# Fitting a nanobody to a Holliday junction resolvase

The starting design is a 113-residue nanobody modelled against a largely hydrophobic patch on the Holliday junction resolvase of a Candidatus Bathyarchaeota archaeon. All three CDR loops and part of the framework touch the target.

Target sequence, possibly one domain of the protein: MVREVDKDEIRRWRKRGFYSENALVKLLTKNGYHAVRIPVSNPSLSPLPDVIARKDKHIYAFEVKNASYYAYFPKQQIEKLFRFLDELVPIEKQYKHPITAAHLGKRWIFKEITWADWEKNKIAEKVRILKRDRGNFDLIKGS

Starting nanobody: QVQLVESGGGLVQPGRSLRLSCAASGYTISGKPAAWYRQAPGKQRELVASIVNDDLKMYADSVKGRFTISRDNGKNTVYLQMNSLKPEDTAVYYCNVGFLRYWGQGTQVTVSS

Backbone model:
């Protein structure tokens, strides 16, 4: 799965608007995940995450935003992560991780949303990630 | 219109194998998720296996190591290879594509001595 990505390939990713998704796949793969980008031909009809990854018995679904200073994840996009994990991933909820991933400049900031918050309808109308945020998910630890 | 035609079910003895096929028309499966569900009498329908792309396949614990989901993009067909079948695998098996949008009519698998 893992390969070196040359400068021409990175340039093509940027022209096509999915550089951050591919960069996340590479970052996850370097850290022992089996990760893939999910190409979506009709995103309005399909609640597919941008990237999905597996490590051991854990499955991680990522919604990815690329921006300079901050990212917003509308509740609707977060709901799609939960629907995907609930409906297409046949494992226990404790091993399923819905994650918002903000690529802000050269930094990655990750916020995992809990199943408890989802089930109690406590998800904010949007999740905002600022450049100064630390996040709550460490992809090196898987938690 | 999108149609899914499942085949390959039947009555088999424990320990035998079956391969289920789900031929899709009006919907291109290449690069898109697909899944197999099953429903036994008196039980809730359960997700058995899913394929997100050719590199990412996931299985329920009850079938892991025995069942393999795959697809042939040239034939626009999703498969479920079921080895070492047990009486507990008896169910109607349903193919799903389009992220829960399109379903087949189901194919019966009965494992009995």

Numbering is sequential along each chain and follows no antibody scheme. The binder's Pro33, Leu47, Ser50 and Phe99 gather around target Leu88, which lies in a helix. Binder Tyr37 and Ser50 hydrogen-bond to the backbone of target Glu87 and Leu88, respectively, while Val52, Leu56 and Met58 of CDR2 reach the target's strands.

All structures and outcomes here come from computation, not from experiment. Each round makes replacements in the parent, the best design so far.

## Round 1

Problem: Binder Met58 in CDR2 rests against target Ile59, Val89 and Pro90. What does changing Met58 to Phe do?

Solution: The modelled interaction gets much stronger, and this variant becomes the parent. Phe58 keeps those partners and adds target Phe84. Its rigid aromatic ring probably fills this hydrophobic site more completely than flexible methionine.

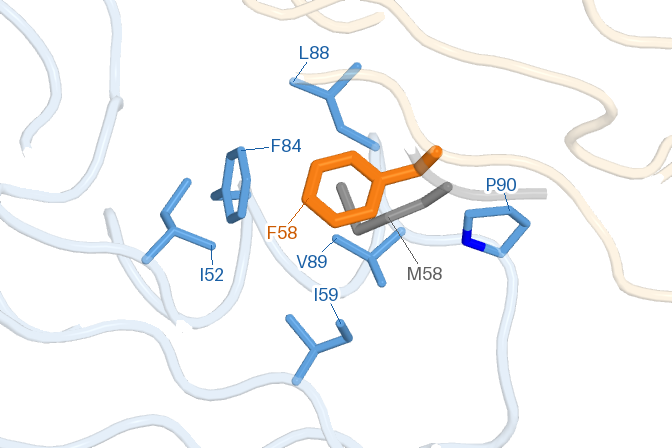
Met58 to Phe near target Ile59, Phe84, Val89 and Pro90, with the old side chain gray, the new one orange and target residues blue. Throughout, dashed lines are the polar contacts of just the one model drawn; only those that persist from model to model count as bonds in the text.

## Round 2

Problem: In the parent, Val52 of CDR2 touches target Leu48 and Phe84. How does Val52 to Phe fare?

Solution: The modelled interaction becomes far weaker, so Val52 stays. No reliable pose emerges to show new contacts, but the ring may be too large for the space valine occupies.

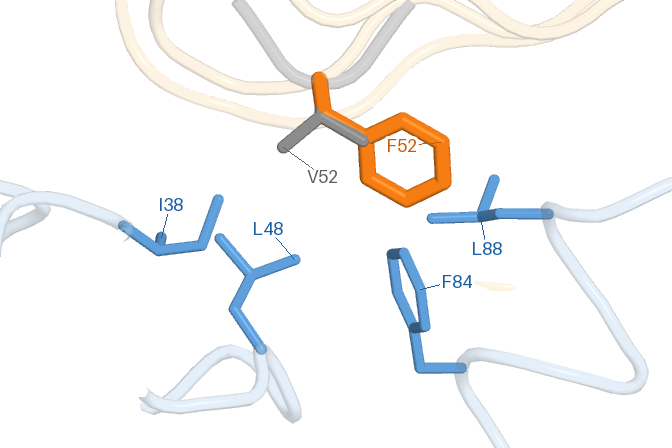
Val52 to Phe, overlaid on the parent's pose, with target Ile38, Leu48, Phe84 and Leu88.

## Round 3

Problem: Binder Phe58 contacts target Ile59, Phe84, Val89 and Pro90. What follows from Phe58 to Ile?

Solution: A much weaker modelled interaction follows, and Phe58 is retained. The variant cannot be placed with confidence. Isoleucine is hydrophobic too, but its shorter, branched shape probably cannot cover the same surface.

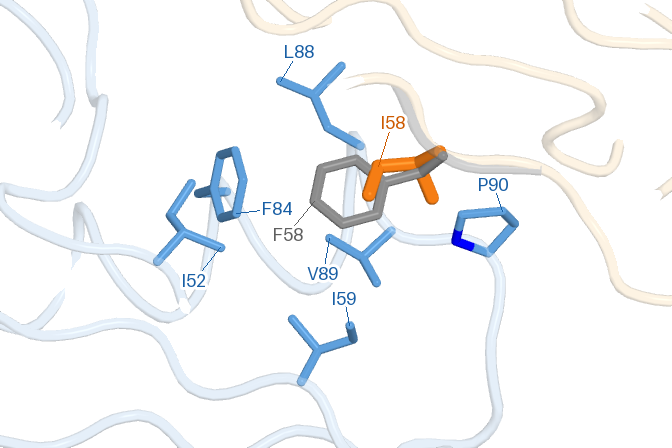
Phe58 to Ile, overlaid on the parent's pose, with target Ile59, Phe84, Val89 and Pro90.

## Round 4

Problem: The same binder ring spans target Ile59, Phe84 and the loop at Val89 and Pro90. What happens with Phe58 to Leu?

Solution: The modelled interaction weakens sharply, leaving the parent in place. Leu58 still meets target Val89 and Pro90 but loses Ile59 and Phe84, suggesting that it lacks the reach to bridge loop, strand and helix.

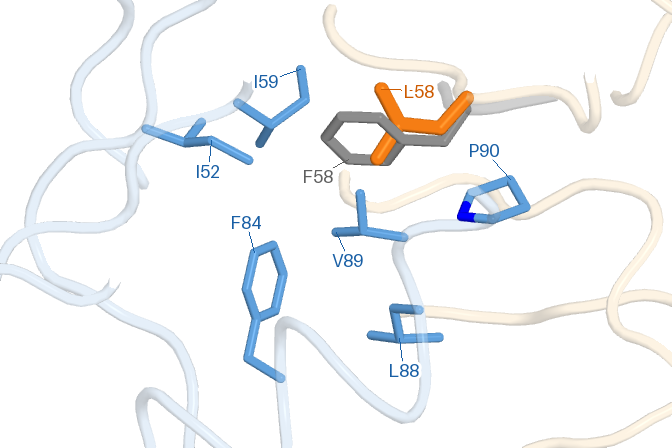
Phe58 to Leu beside target Ile59, Phe84, Val89 and Pro90.

## Round 5

Problem: Binder Pro33 in CDR1 lies against target Leu48 and Leu88. What is the effect of Pro33 to Ser?

Solution: Pro33 stays, because the modelled interaction is much weaker with serine. The predicted pose is uncertain. A small polar side chain is probably a poor partner for leucines, and losing proline may also loosen CDR1.

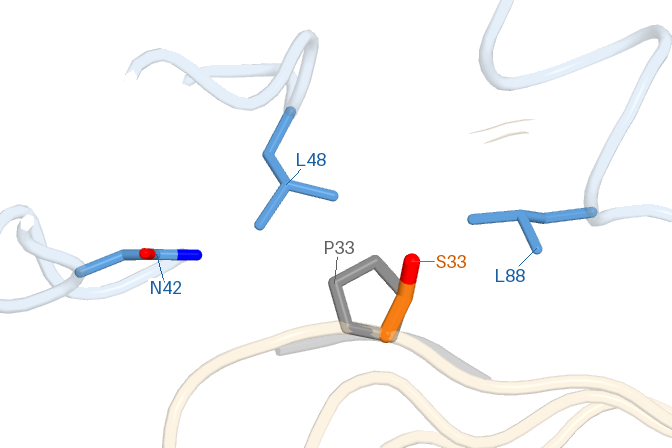
Pro33 to Ser, superimposed on the parent's pose, with target Asn42, Leu48 and Leu88.

## Round 6

Problem: Binder Phe58 sits among target Ile59, Phe84, Val89 and Pro90. How does the design respond to Phe58 to Gly?

Solution: Its modelled interaction is far weaker, and the replacement is dropped. There is no dependable pose. Glycine has no side chain, so it would presumably leave the site empty while making the backbone more flexible.

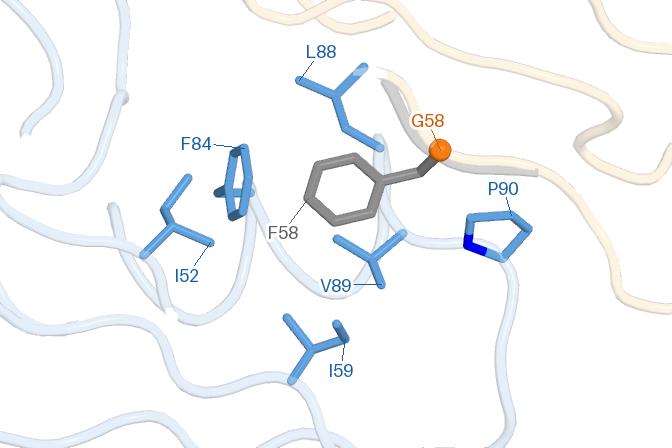
Phe58 to Gly, superimposed on the parent's pose, with target Ile59, Phe84, Val89 and Pro90.

## Round 7

Problem: Target Leu48 and Leu88 are the partners of binder Pro33. What comes of Pro33 to Leu?

Solution: The modelled interaction gets much weaker, so the parent stands. No trustworthy arrangement is predicted. Since both serine and leucine fall short, proline's compact shape or backbone restraint probably matters beyond simple hydrophobicity.

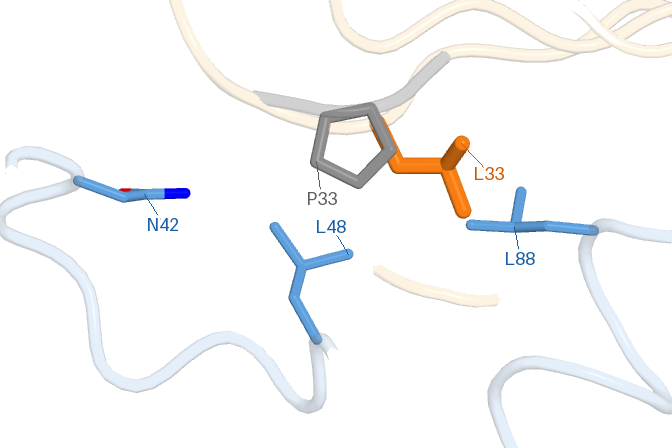
Pro33 to Leu, placed on the parent's pose, with target Asn42, Leu48 and Leu88.

## Round 8

Problem: Binder Phe99 in CDR3 touches target Pro47, Leu48, Glu87 and Leu88. What does Phe99 to Met do?

Solution: The modelled interaction gets stronger, and Met99 joins Phe58 in the parent. Met99 gives up target Leu48, keeps the other partners and gains a backbone hydrogen bond with target Arg83. A flexible side chain may let CDR3 settle into position for that bond.

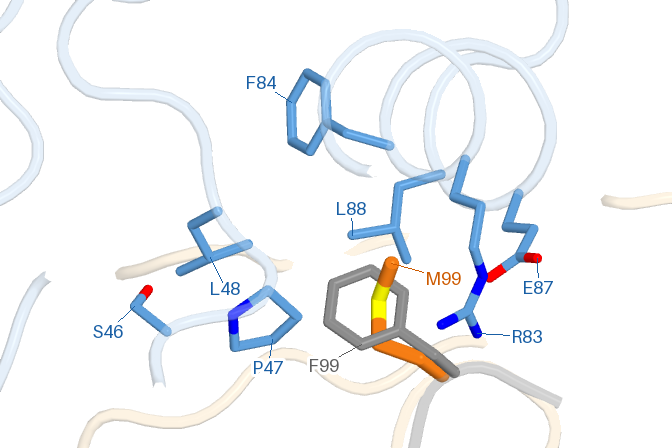
Phe99 to Met among target Pro47, Leu48, Arg83, Glu87 and Leu88.

## Round 9

Problem: In this parent, binder Phe58 still meets target Ile59, Phe84, Val89 and Pro90. How does Phe58 to Arg compare?

Solution: Arginine gives a far weaker modelled interaction and is not kept. Its pose is too uncertain to interpret, though burying a charge among these nonpolar residues would probably be costly.

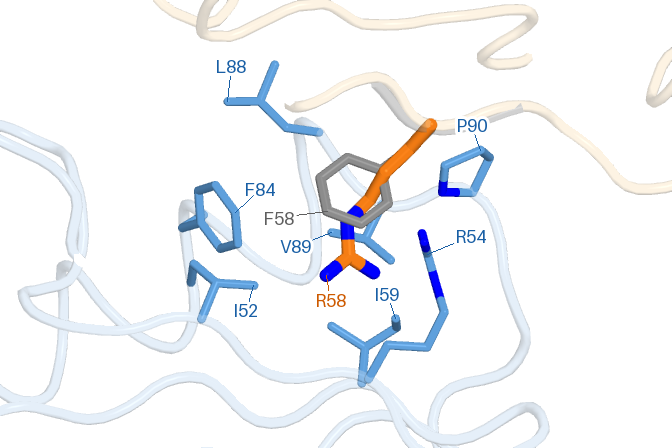
Phe58 to Arg, placed on the parent's pose, with target Arg54, Ile59, Phe84, Val89 and Pro90.

## Round 10

Problem: Binder Pro33 touches target Leu48 and Leu88, while Met99 touches target Pro47, Glu87 and Leu88 and has a backbone hydrogen bond with Arg83. What results from Pro33 to Ala together with Met99 to Phe?

Solution: The pair greatly weakens the modelled interaction, and neither is carried forward. Ala33 only grazes the leucines. Phe99 contacts target Pro47, Leu48, Phe84 and Leu88 but lacks the bond with Arg83. Both replacements plausibly contribute, although alanine's own share is not isolated here.

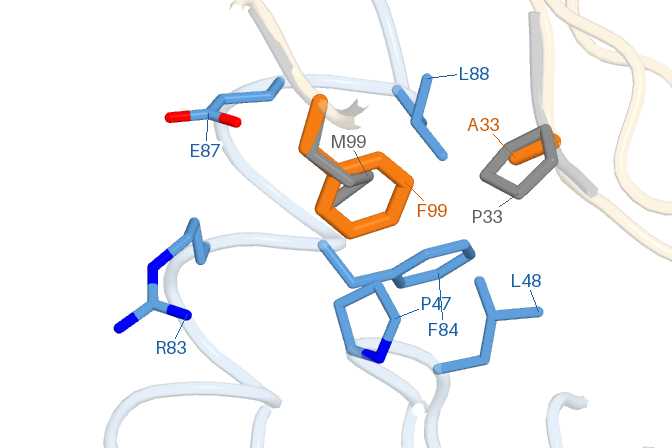
Pro33 to Ala and Met99 to Phe, with target Pro47, Leu48, Arg83, Phe84 and Leu88.

## Round 11

Problem: The ring of binder Pro33 leans on target Leu48 and Leu88. What happens with Pro33 to Tyr?

Solution: The modelled interaction is much weaker, and proline remains. The prediction settles on no convincing pose. Tyrosine may be too bulky here, and it cannot restrain the backbone as proline does.

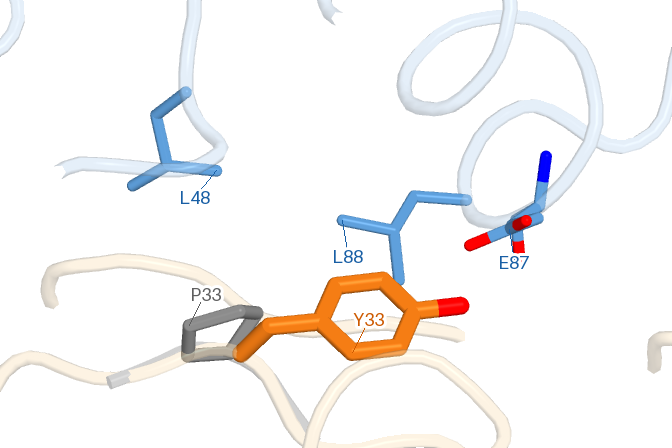
Pro33 to Tyr, overlaid on the parent's pose, with target Leu48, Glu87 and Leu88.

## Round 12

Problem: Phe58 to Tyr adds a hydroxyl to the binder ring that contacts target Ile59, Phe84, Val89 and Pro90. What is the effect?

Solution: The modelled interaction weakens greatly, so Phe58 is kept. The variant's placement is unreliable, but the hydroxyl may crowd the site or be buried without a hydrogen-bond partner. Aromatic character alone appears insufficient.

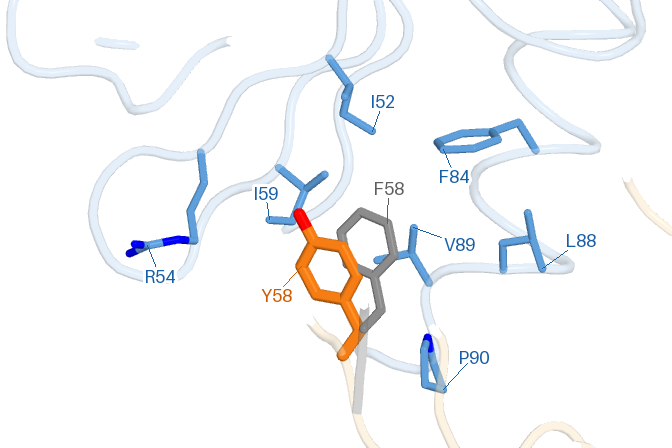
Phe58 to Tyr beside target Arg54, Ile59, Phe84, Val89 and Pro90.

## Round 13

Problem: In CDR2, binder Val52 touches target Leu48 and Phe84, and binder Leu56 touches target Ile52. How do Val52 to Tyr and Leu56 to Phe fare together?

Solution: They make the modelled interaction far weaker and are both discarded. The nanobody sits differently, with Tyr52 on target Phe84 and Leu88, and Phe56 on target Pro47, Leu48 and Leu88. The larger rings may not fit the original arrangement, in keeping with Round 2, but neither can be blamed alone.

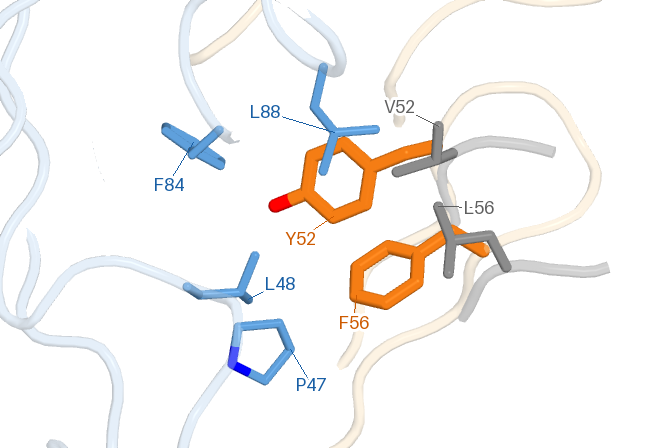
Val52 to Tyr and Leu56 to Phe, with the parent laid onto the new pose, near target Pro47, Leu48, Phe84 and Leu88.

## Round 14

Problem: Binder Asn53 in CDR2 has no consistent target partner, and Leu100 in CDR3 rests on target Glu87. What follows from Asn53 to Thr with Leu100 to Gln?

Solution: A stronger modelled interaction follows, and both enter the parent. Thr53 likewise makes no lasting contact, Gln100 still rests on Glu87, and binder Leu56 gains contact with target Ile38. Glutamine may suit a charged neighbour better, or threonine may subtly reshape CDR2, but their effects cannot be separated.

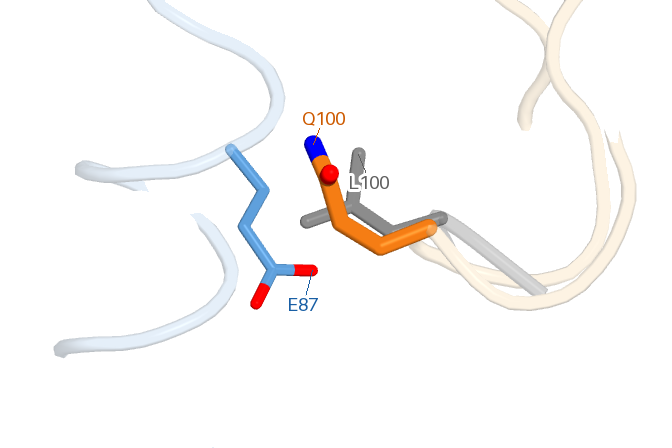
Leu100 to Gln beside target Glu87.

## Round 15

Problem: In CDR2, binder Ser50 touches target Leu88 and hydrogen-bonds to its backbone, while Tyr59 just brushes target Pro90. What do Ser50 to Gly and Tyr59 to Ser do together?

Solution: The modelled interaction becomes much weaker, and the parent is unchanged. Gly50 loses the hydrogen bond and hardly reaches Leu88, while Ser59 remains marginal at Pro90. The lost bond is a plausible cause, though removing tyrosine could also unsettle the binder.

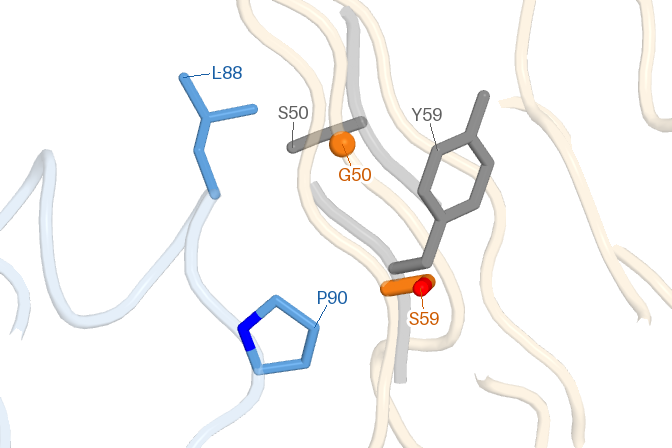
Ser50 to Gly and Tyr59 to Ser, with target Leu88 and Pro90.

## Round 16

Problem: With Thr53 and Gln100 in the parent, binder Pro33 still contacts target Leu48 and Leu88. How does Pro33 to Tyr fare in this setting?

Solution: Again the modelled interaction is far weaker, and Pro33 stays. This time Tyr33 contacts both leucines, but binder Leu47 loses target Val89 and binder Leu56 loses target Val36. Accommodating the ring probably shifts the nanobody at the expense of packing elsewhere.

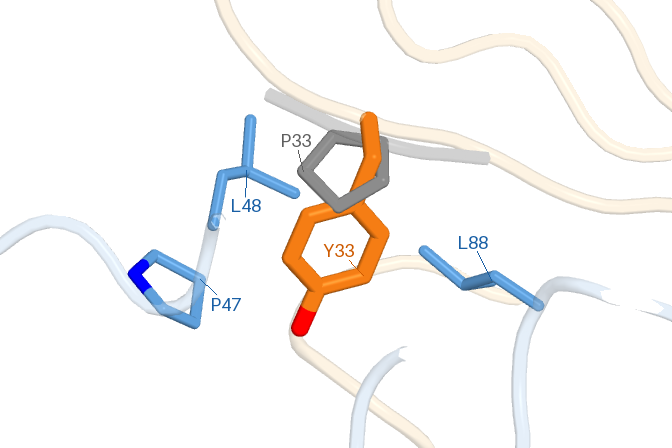
Pro33 to Tyr beside target Pro47, Leu48 and Leu88.

## The resulting design

The best design is the one from Round 14, carrying Asn53 to Thr, Met58 to Phe, Phe99 to Met and Leu100 to Gln. Its modelled interaction is much stronger than the starting design's, and its interface is predicted with confidence.

Final sequence: QVQLVESGGGLVQPGRSLRLSCAASGYTISGKPAAWYRQAPGKQRELVASIVTDDLKFYADSVKGRFTISRDNGKNTVYLQMNSLKPEDTAVYYCNVGMQRYWGQGTQVTVSS

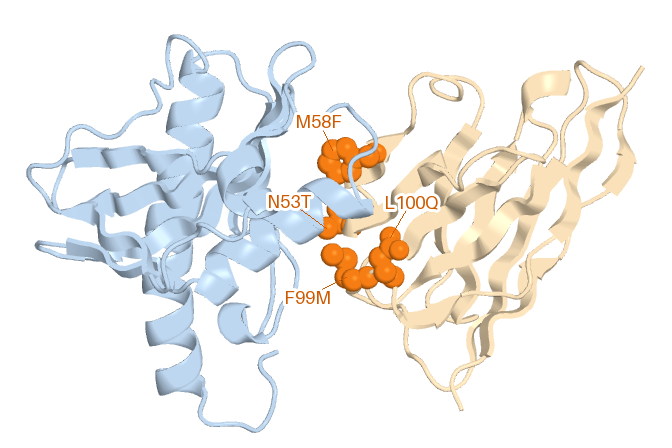
The whole final complex, with the target pale blue, the binder pale orange and side chains that differ from the start as orange spheres.

## What this target wants from a binder

The predictions favor closely fitted hydrophobic side chains around target Leu48, Phe84, Leu88, Val89 and Pro90. At binder position 58 they favor phenylalanine, which bridges target Ile59, Phe84, Val89 and Pro90. They also favor compact Pro33 and Val52, with binder Leu47 and Leu56 extending the nonpolar contact.

Along the target helix, the favored design keeps the hydrogen bonds from binder Tyr37 and Ser50 and uses flexible Met99, which adds a backbone bond with target Arg83. Polar Gln100 beside target Glu87 is favored in combination with Thr53.

The predictions argue against smaller, aliphatic, charged or hydroxyl-bearing substitutes for binder Phe58, against replacing Pro33, and against aromatic rings at binder position 52. They also disfavor trimming Ser50 and Tyr59 together. On this surface, a side chain's shape appears to matter as much as its hydrophobicity.